Nanobody design against a DUF3848 domain-containing protein

Target, a DUF3848 domain-containing protein from Lachnospiraceae: MEEKNPMEEKIKELYESISFLGFNATYSRNNTYVENCRELVPKIQEFAQWFLTNITGLEEGIYQNLADILRDCETALREHDNVLMMDALEQGIAGYLEMFLSEEYFREKEKVYVGKAKEQES

Starting nanobody, numbered sequentially along the chain: QVQLVESGGGSAQPGGSLRLSCAVSGSDSPILMMGWFRQAPGKQRELVARIKTIINEINYADSVKGRFTISRDNGWNTVYLQSNSLKPEDSAVYYCNVRLEYRPGEGDSGYWGQGTQVTVSS

The predicted pose of the binder on its target:
């Protein structure tokens, strides 16, 4: 749908937070990714609730896939599974958030974070 | 394995046209977004055009509006960029980018092409 999105700033902030956590995980090489996501969990839930309530008319598989991603987030939190959490956020949630990011966002913030990440080591 | 095959780059005179193509193969996952980014020497990669395929929205960078047209072939998972009225400022490496629906255990959901050079004489 082409509606104005009252959550645009929150979506942008969440997307940036996911990108930042992925960058830190690459450098820190520690087992704390799930713990570092803690503040994001309520924001992910808010986004998912908003999407399921306000974005209608898509194929059922799109909604089911989001539900599956959220279930993976829950499993990762329960099992303290850093890899599953990173995949669910960076490969799953990020894709849904991207639908609502403006082209102005990508002009200023364009990195290799859209699609497969290509990190260069410094 | 997902593969992106880019073609259509090359040289043009100012005012000329090129048609870029990017074909996605190796996955039957729905495509959430597909599009084109570009990077000139010494500059950051920037969004040129993208299709948010599941919500039917198309976005263009201001610098190409009215000159470039993005489209896709529904049956082949191919995205095109028809680049008309080319200017020297359009010279860059153009990268295809796709975001697939994430499925746990099936690898990354986002992919970049290797890039195709577009050069417009000054």
């Amino acid at each position: 749908m082409e509606e104005k999105n009252p959550m645009e700033e929150k979506i942008k902030e969440l997307y940036e937070s996911i990108s930042f956590l992925g960058f830190n995980a690459t450098y820190s090489r520690n087992n704390t990714y799930v713990e570092n996501c803690r503040e994001l969990v309520p924001k992910i839930q808010e986004f998912a609730q908003w999407f399921l309530t306000n974005i209608t008319g898509l194929e059922e598989g799109i909604y089911q896939n989001l539900a599956d991603i959220l279930r993976d987030c829950e499993t990762a939190l329960r099992e303290h599974d850093n890899v599953l959490m990173m995949d669910a956020l960076e490969q799953g949630i990020a894709g849904y958030l991207e639908m609502f990011l403006s082209e102005e966002y990508f002009r200023e913030k364009e990195k290799v974070y859209v699609g497969k990440a290509k990190e260069q080591e410094s | 394995q997902v593969q992106l095959v880019e073609s259509g780059g090359g040289s043009a005179q100012p005012g000329g046209s090129l048609r870029l193509s990017c074909a996605v193969s190796g996955s039957d996952s729905p495509i959430l977004m597909m599009g084109w980014f570009r990077q000139a020497p010494g500059k950051q990669r920037e969004l040129v055009a993208r299709i948010k395929t599941i919500i039917n929205e198309i976005n263009y960078a201001d610098s190409v509006k009215g000159r470039f047209t993005i489209s896709r072939d529904n049956g082949w998972n191919t995205v095109y960029l028809q680049s008309n009225s080319l200017k020297p400022e359009d010279s860059a490496v153009y990268y295809c980018n796709v975001r697939l629906e994430y499925r746990p255990g099936e690898g990354d959901s986002g992919y970049w092409g290797q890039g195709t050079q577009v050069t417009v004489s000054s």

All structures and binding outcomes here are computed predictions, untested by experiment.

1. Should the binder carry Y102N and G110T, its affinity is predicted to fall sharply. Tyr102, in CDR3, lies against target Ile69, Asp87, Gln91 and Gly92, whereas binder Gly110 only grazes the surface. The candidate cannot be placed reliably. Losing the ring is the likelier cause, though the mutations are not separated.

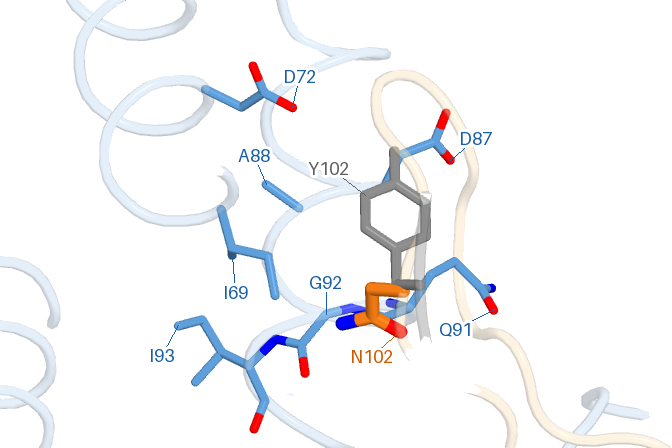
Y102N, overlaid on the earlier pose, with the old side chain gray, the new one orange and target residues including Ile69, Asp87 and Gln91 blue. The close-ups each come from a single predicted structure, whose polar contacts are dashed; the text counts only contacts that most of the models share.

2. Against the best design so far, the candidate with G107H and D108Y wins on predicted affinity. In CDR3, His107 hydrogen-bonds to target Asp87, where glycine made no lasting contact. Binder position 108 trades a hydrogen bond to target Gln91 for packing against Ala117 and Lys118, and binder Tyr102 gains a hydrogen bond to target Asp72. Either mutation could be responsible, and both are carried forward.

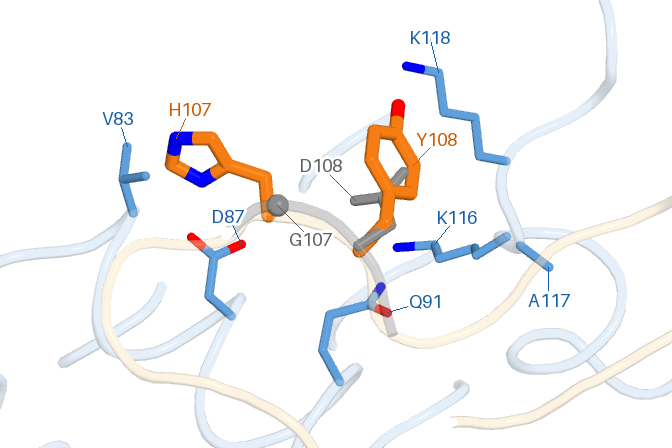
G107H and D108Y with target Asp87, Gln91, Ala117 and Lys118.

3. E101N is called much worse for predicted binding. Both side chains at this CDR3 position touch target Asn65, but the binder shifts, gaining salt bridges to target Glu103 and losing contacts with Met99 and Gln91. Glutamate's length or charge may help set the pose, though its own contact does not explain the drop.

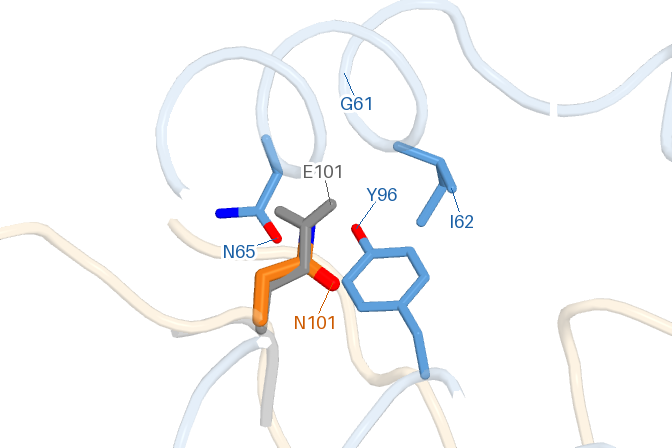
E101N with target Ile62, Asn65 and Tyr96.

4. With R99H, the binder's modelled hold on the target loosens greatly. Arg99, in CDR3, forms a salt bridge with target Glu98, hydrogen-bonds to the Glu90 backbone and rests on Gly95. Histidine only brushes Glu98, probably because it is shorter and mostly uncharged.

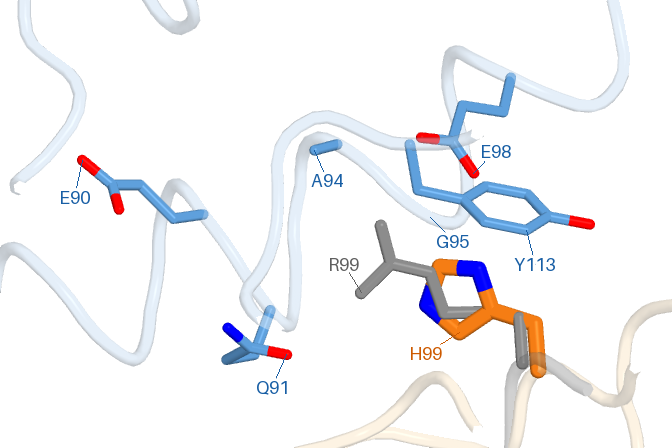
R99H with target Glu90, Gly95 and Glu98.

5. Here I54T and E106P lower predicted binding steeply. Ile54, in CDR2, sits on a hydrophobic patch of target Leu58, Ile62 and Met99, while CDR3's Glu106 hardly reaches target Asp87. No dependable pose emerges. Threonine may be too small and polar for the patch, or proline may distort the loop.

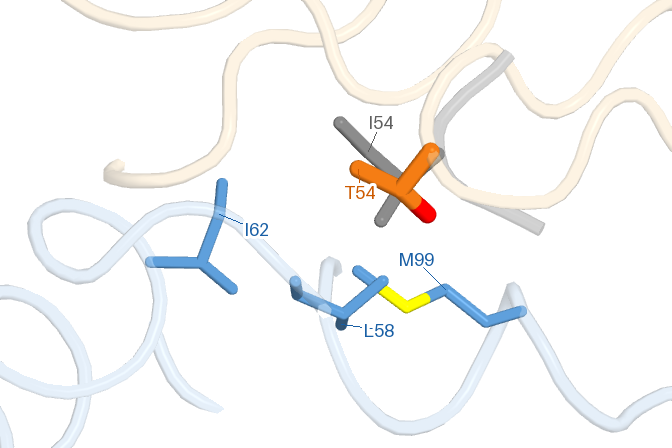
I54T, overlaid on the earlier pose, with target Leu58, Ile62 and Met99.

6. Should the binder carry R99V and Y102R, its affinity is expected to fall a long way. Valine cannot keep the salt bridge to target Glu98, and a flexible, charged arginine seems a poor substitute for the ring lying against target Ile69 and Gly92. The binder's placement becomes uncertain, and either loss might suffice.

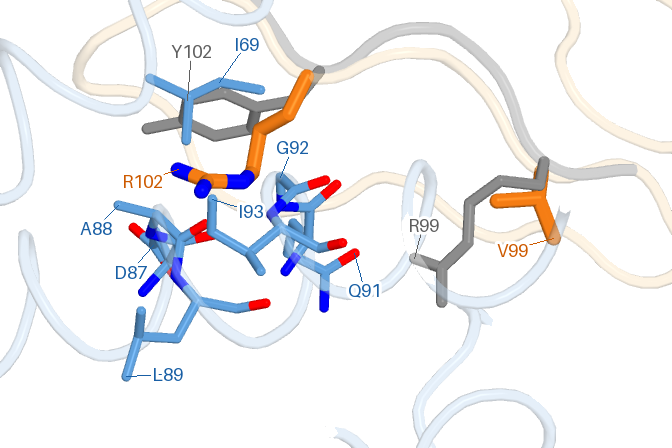
R99V and Y102R, overlaid on the earlier pose, with target Ile69, Asp87 and Gln91.

7. Against the best design so far, the I54L candidate wins on computed affinity. Binder Leu54 keeps the contacts with target Leu58, Ile62 and Met99 and adds Tyr96. Leucine is similarly hydrophobic but branches farther from the backbone, which may fit the patch better. Binder Leu4 also gains a backbone hydrogen bond to target Gln120. I54L is carried forward.

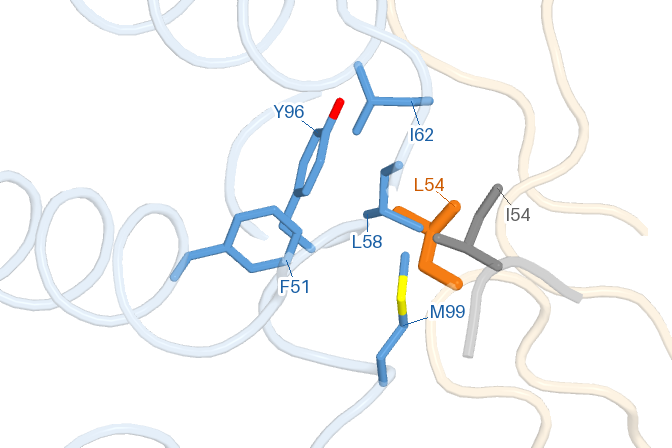
I54L with target Leu58, Ile62, Tyr96 and Met99.

8. For Y102V, the predicted call is far worse. The candidate has no convincing pose. Valine is hydrophobic but presumably too small to span the target surface from Ile69 to Gly92 as tyrosine does.

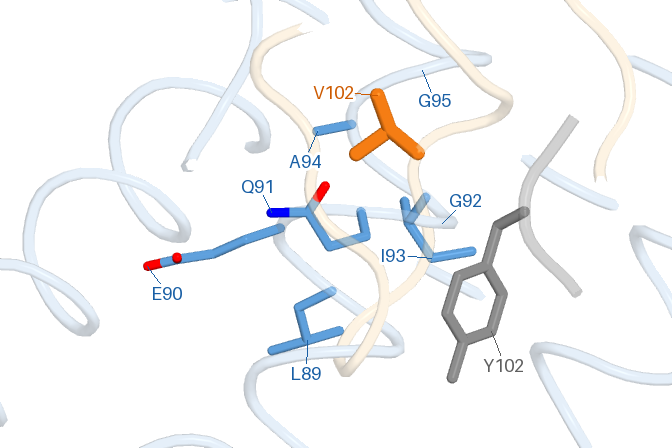
Y102V, overlaid on the earlier pose, with target Gln91 and Gly92.

9. With Y102N and H107Q, the predicted hold loosens severely. The binder gives up both the tyrosine ring and the histidine bonded to target Asp87, and cannot be positioned with confidence. The result matches earlier replacements of binder Tyr102, so it says little about glutamine at 107.

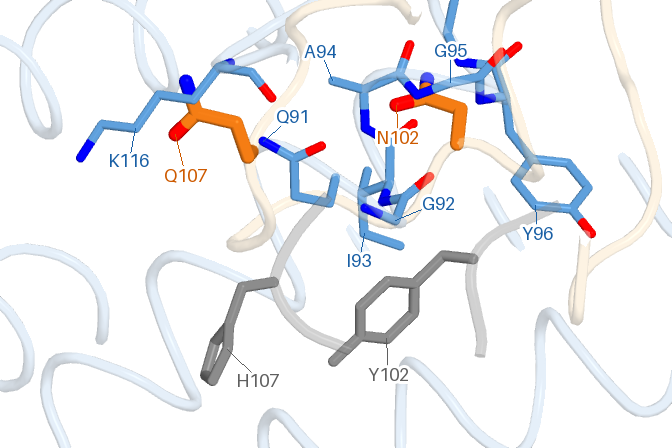
Y102N and H107Q, overlaid on the earlier pose, with target Gln91, Gly92 and Gly95.

10. Here L32Q and R99L greatly lower computed binding. Leu32, in CDR1, lies against target Tyr96 and Met99, where a polar glutamine may be unwelcome. Leucine at binder position 99 cannot reproduce arginine's bonds to target Glu90 and Glu98. No reliable pose remains, and each mutation's share is unknown.

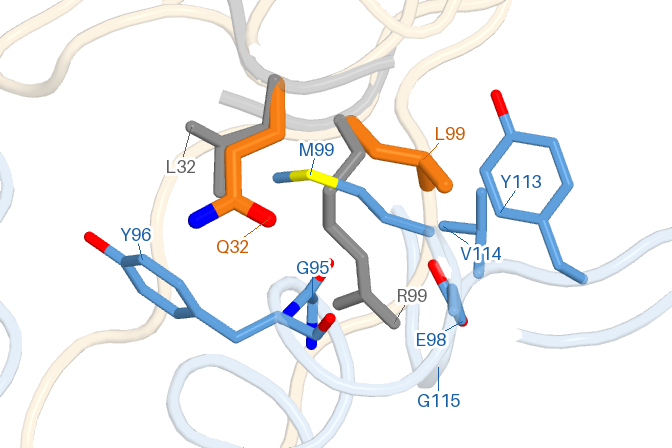
L32Q and R99L, overlaid on the earlier pose, with target Tyr96, Glu98 and Met99.

11. Should the binder carry Y102F, its predicted affinity falls sharply. Only a hydroxyl is removed, yet the pose becomes uncertain, suggesting that a ring alone is insufficient. Binder Tyr102 hydrogen-bonds to target Asp72 in candidate 2, but that bond is not seen in the best design so far, so the contacts do not fully explain the loss.

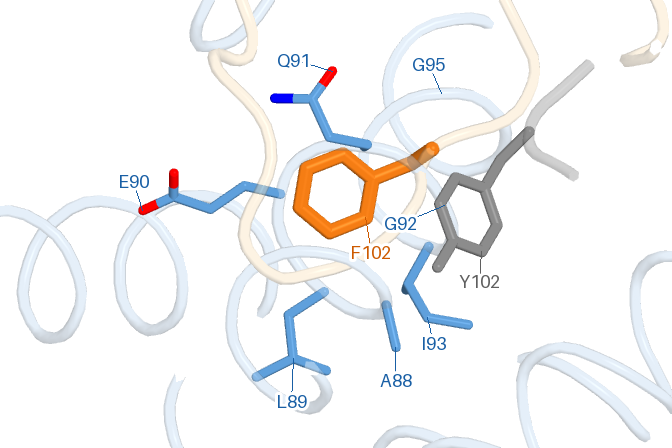
Y102F, overlaid on the earlier pose, with target Ala88, Gln91 and Gly92.

12. Against the best design so far, the candidate with R99A and E101L loses heavily on predicted affinity. Binder Ala99 makes no stable contact, and the pose moves. Binder Leu101 touches target Ile62, Asn65 and Tyr96 but lacks glutamate's hydrogen bond to Tyr96. The added packing apparently cannot repay the lost polar bonds.

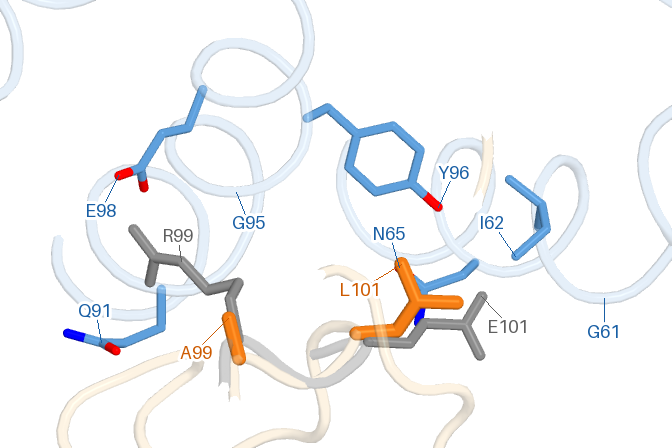
R99A and E101L with target Ile62, Asn65, Tyr96 and Glu98.

13. P104N with E106D is called better for predicted binding. In CDR3, Asn104 hydrogen-bonds to target Asp72, which proline, lacking a donor, only grazed. Binder position 106 still just skims target Asp87. The pose shifts: binder Arg50 and Lys52 gain salt bridges to target Glu110 and Glu103, respectively, while binder Leu4 loses its hydrogen bond. Asn104 looks the likelier contributor but is not tested alone. Both mutations are carried forward.

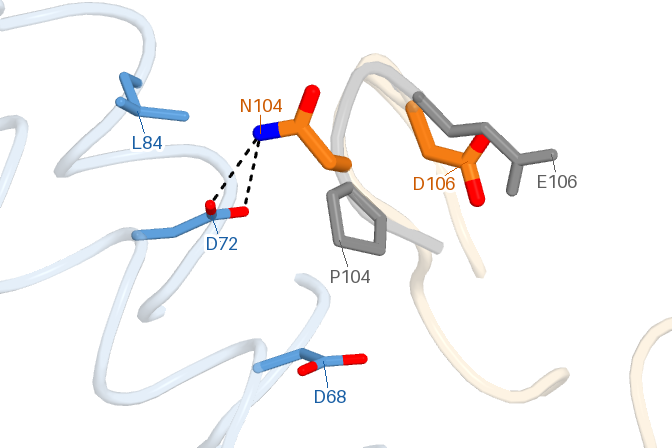
P104N and E106D with target Asp68, Asp72 and Leu84.

14. With P30F, the modelled hold is essentially unchanged. Either residue at this CDR1 position rests on target Ile62, so the larger ring finds no new partner, and binder Met33 loses contact with target Phe106. The binder keeps Pro30.

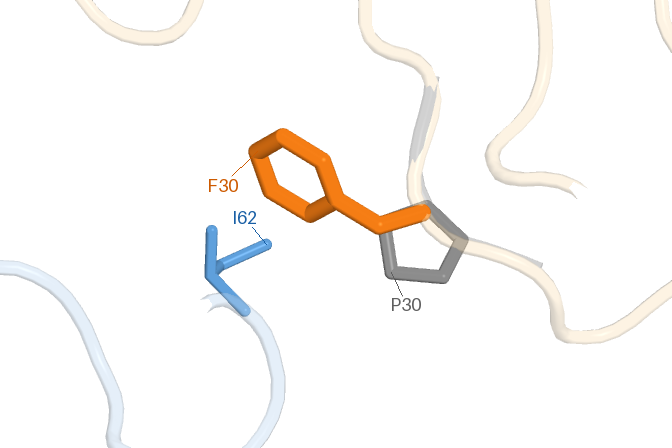
P30F with target Ile62.

15. Here Y102M and Y108S lower predicted binding drastically, leaving no trustworthy pose. Binder Tyr108 by now only brushes target Gln91, whereas binder Tyr102 packs broadly and again bonds to target Asp72. Methionine offers neither ring nor hydroxyl, making Y102M the more probable cause.

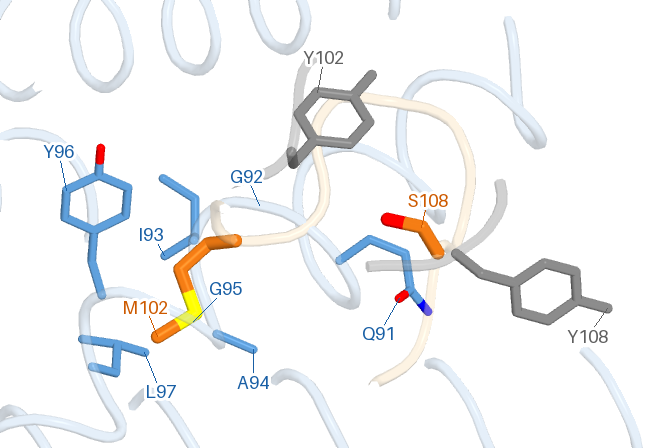
Y102M and Y108S, overlaid on the earlier pose, with target Gln91, Gly92 and Tyr96.

16. Should the binder carry S109N, its affinity is predicted to fall. Ser109, in CDR3, hydrogen-bonds to both the backbone and the side chain of target Gln91. Asparagine still touches Gln91 but bonds only to its backbone, so the compact serine seems a better match.

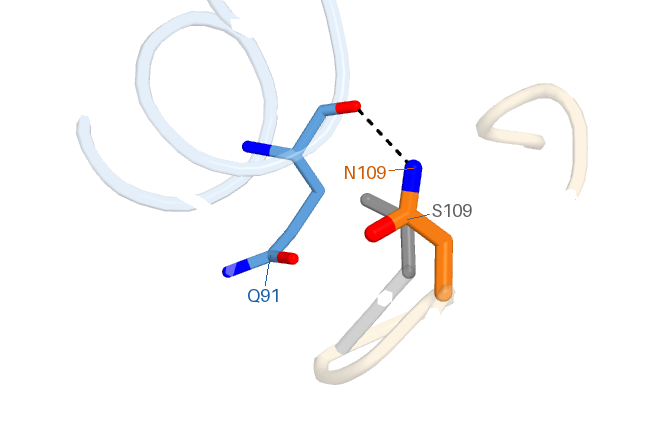
S109N with target Gln91.

17. Against the best design so far, the candidate with G105H and G110N loses on modelled affinity. Neither CDR3 position engages the target much, before or after. Elsewhere, some contacts form, but binder Arg50 and Lys52 lose salt bridges and Tyr102 loses its bond to target Asp72. The effect may be indirect, with the glycines permitting a favorable loop shape.

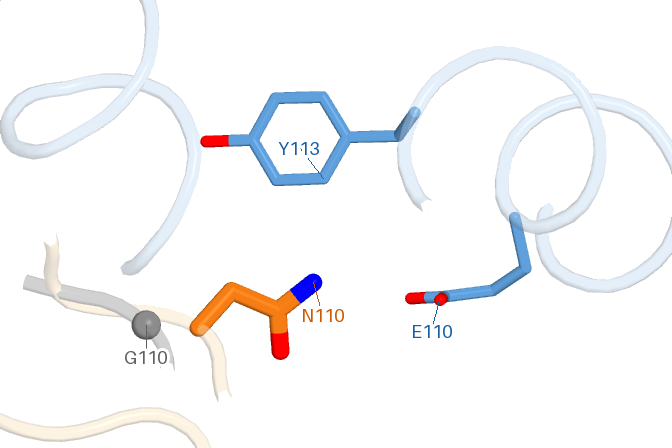
G110N with target Glu110 and Tyr113.

18. For L54V with L100P, the predicted call is much worse. The shorter binder Val54 stays on the hydrophobic patch but no longer reaches target Tyr96, and CDR1 loses contacts with target Ile62, Tyr96 and Phe106. Binder position 100 has no stable target contact either way, though proline could bend CDR3. The two effects cannot be separated.

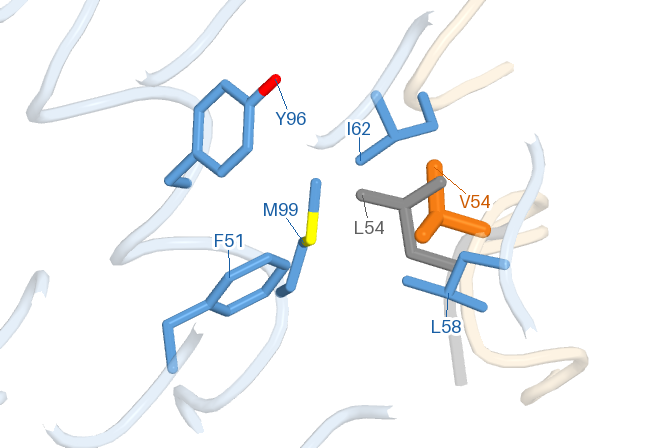
L54V with target Leu58, Ile62, Tyr96 and Met99.

The best design overall is candidate 13, which carries I54L, P104N, E106D, G107H and D108Y. Its interface is modelled with confidence, and it is predicted to bind far better than the starting nanobody.

Final sequence: QVQLVESGGGSAQPGGSLRLSCAVSGSDSPILMMGWFRQAPGKQRELVARIKTLINEINYADSVKGRFTISRDNGWNTVYLQSNSLKPEDSAVYYCNVRLEYRNGDHYSGYWGQGTQVTVSS

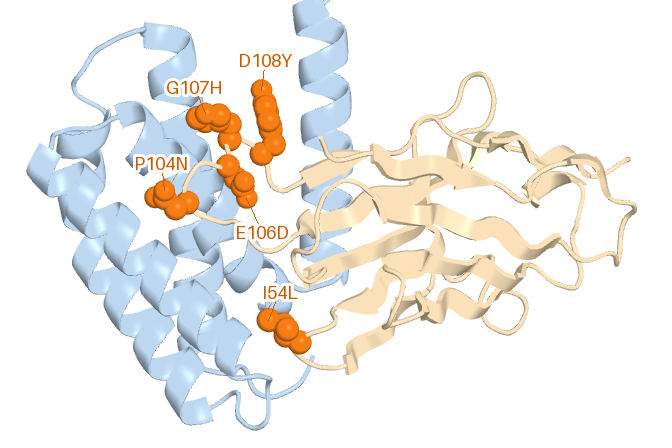
The final complex, with the target pale blue, the binder pale orange and the side chains that differ from the start as orange spheres.

The predictions favor a binder anchored by CDR3. Position 102 needs tyrosine, lying across target Ile69, Asp87, Ala88, Gln91 and Gly92 within reach of Asp72. Binder position 99 needs arginine's reach and charge for target Glu98 and the Glu90 backbone. Glutamate is preferred at binder position 101, beside target Asn65 and Tyr96, and a small serine at binder position 109, against target Gln91. Binder Asn104 and His107 offer hydrogen-bond donors to target Asp72 and Asp87, although each arrives alongside another mutation.

Outside CDR3, the models favor leucine at binder position 54 for the hydrophobic patch of target Leu58, Ile62, Tyr96 and Met99. The binder's basic Arg50 and Lys52 face target Glu103 and Glu110, but are never varied. The changes to avoid are replacing binder Tyr102, even with phenylalanine, shortening Arg99 or Glu101, and enlarging Ser109. On the weaker evidence of paired mutations, the predictions also disfavor smaller side chains at 54, a polar one at 32, new prolines in CDR3 and replacement of Gly105 and Gly110.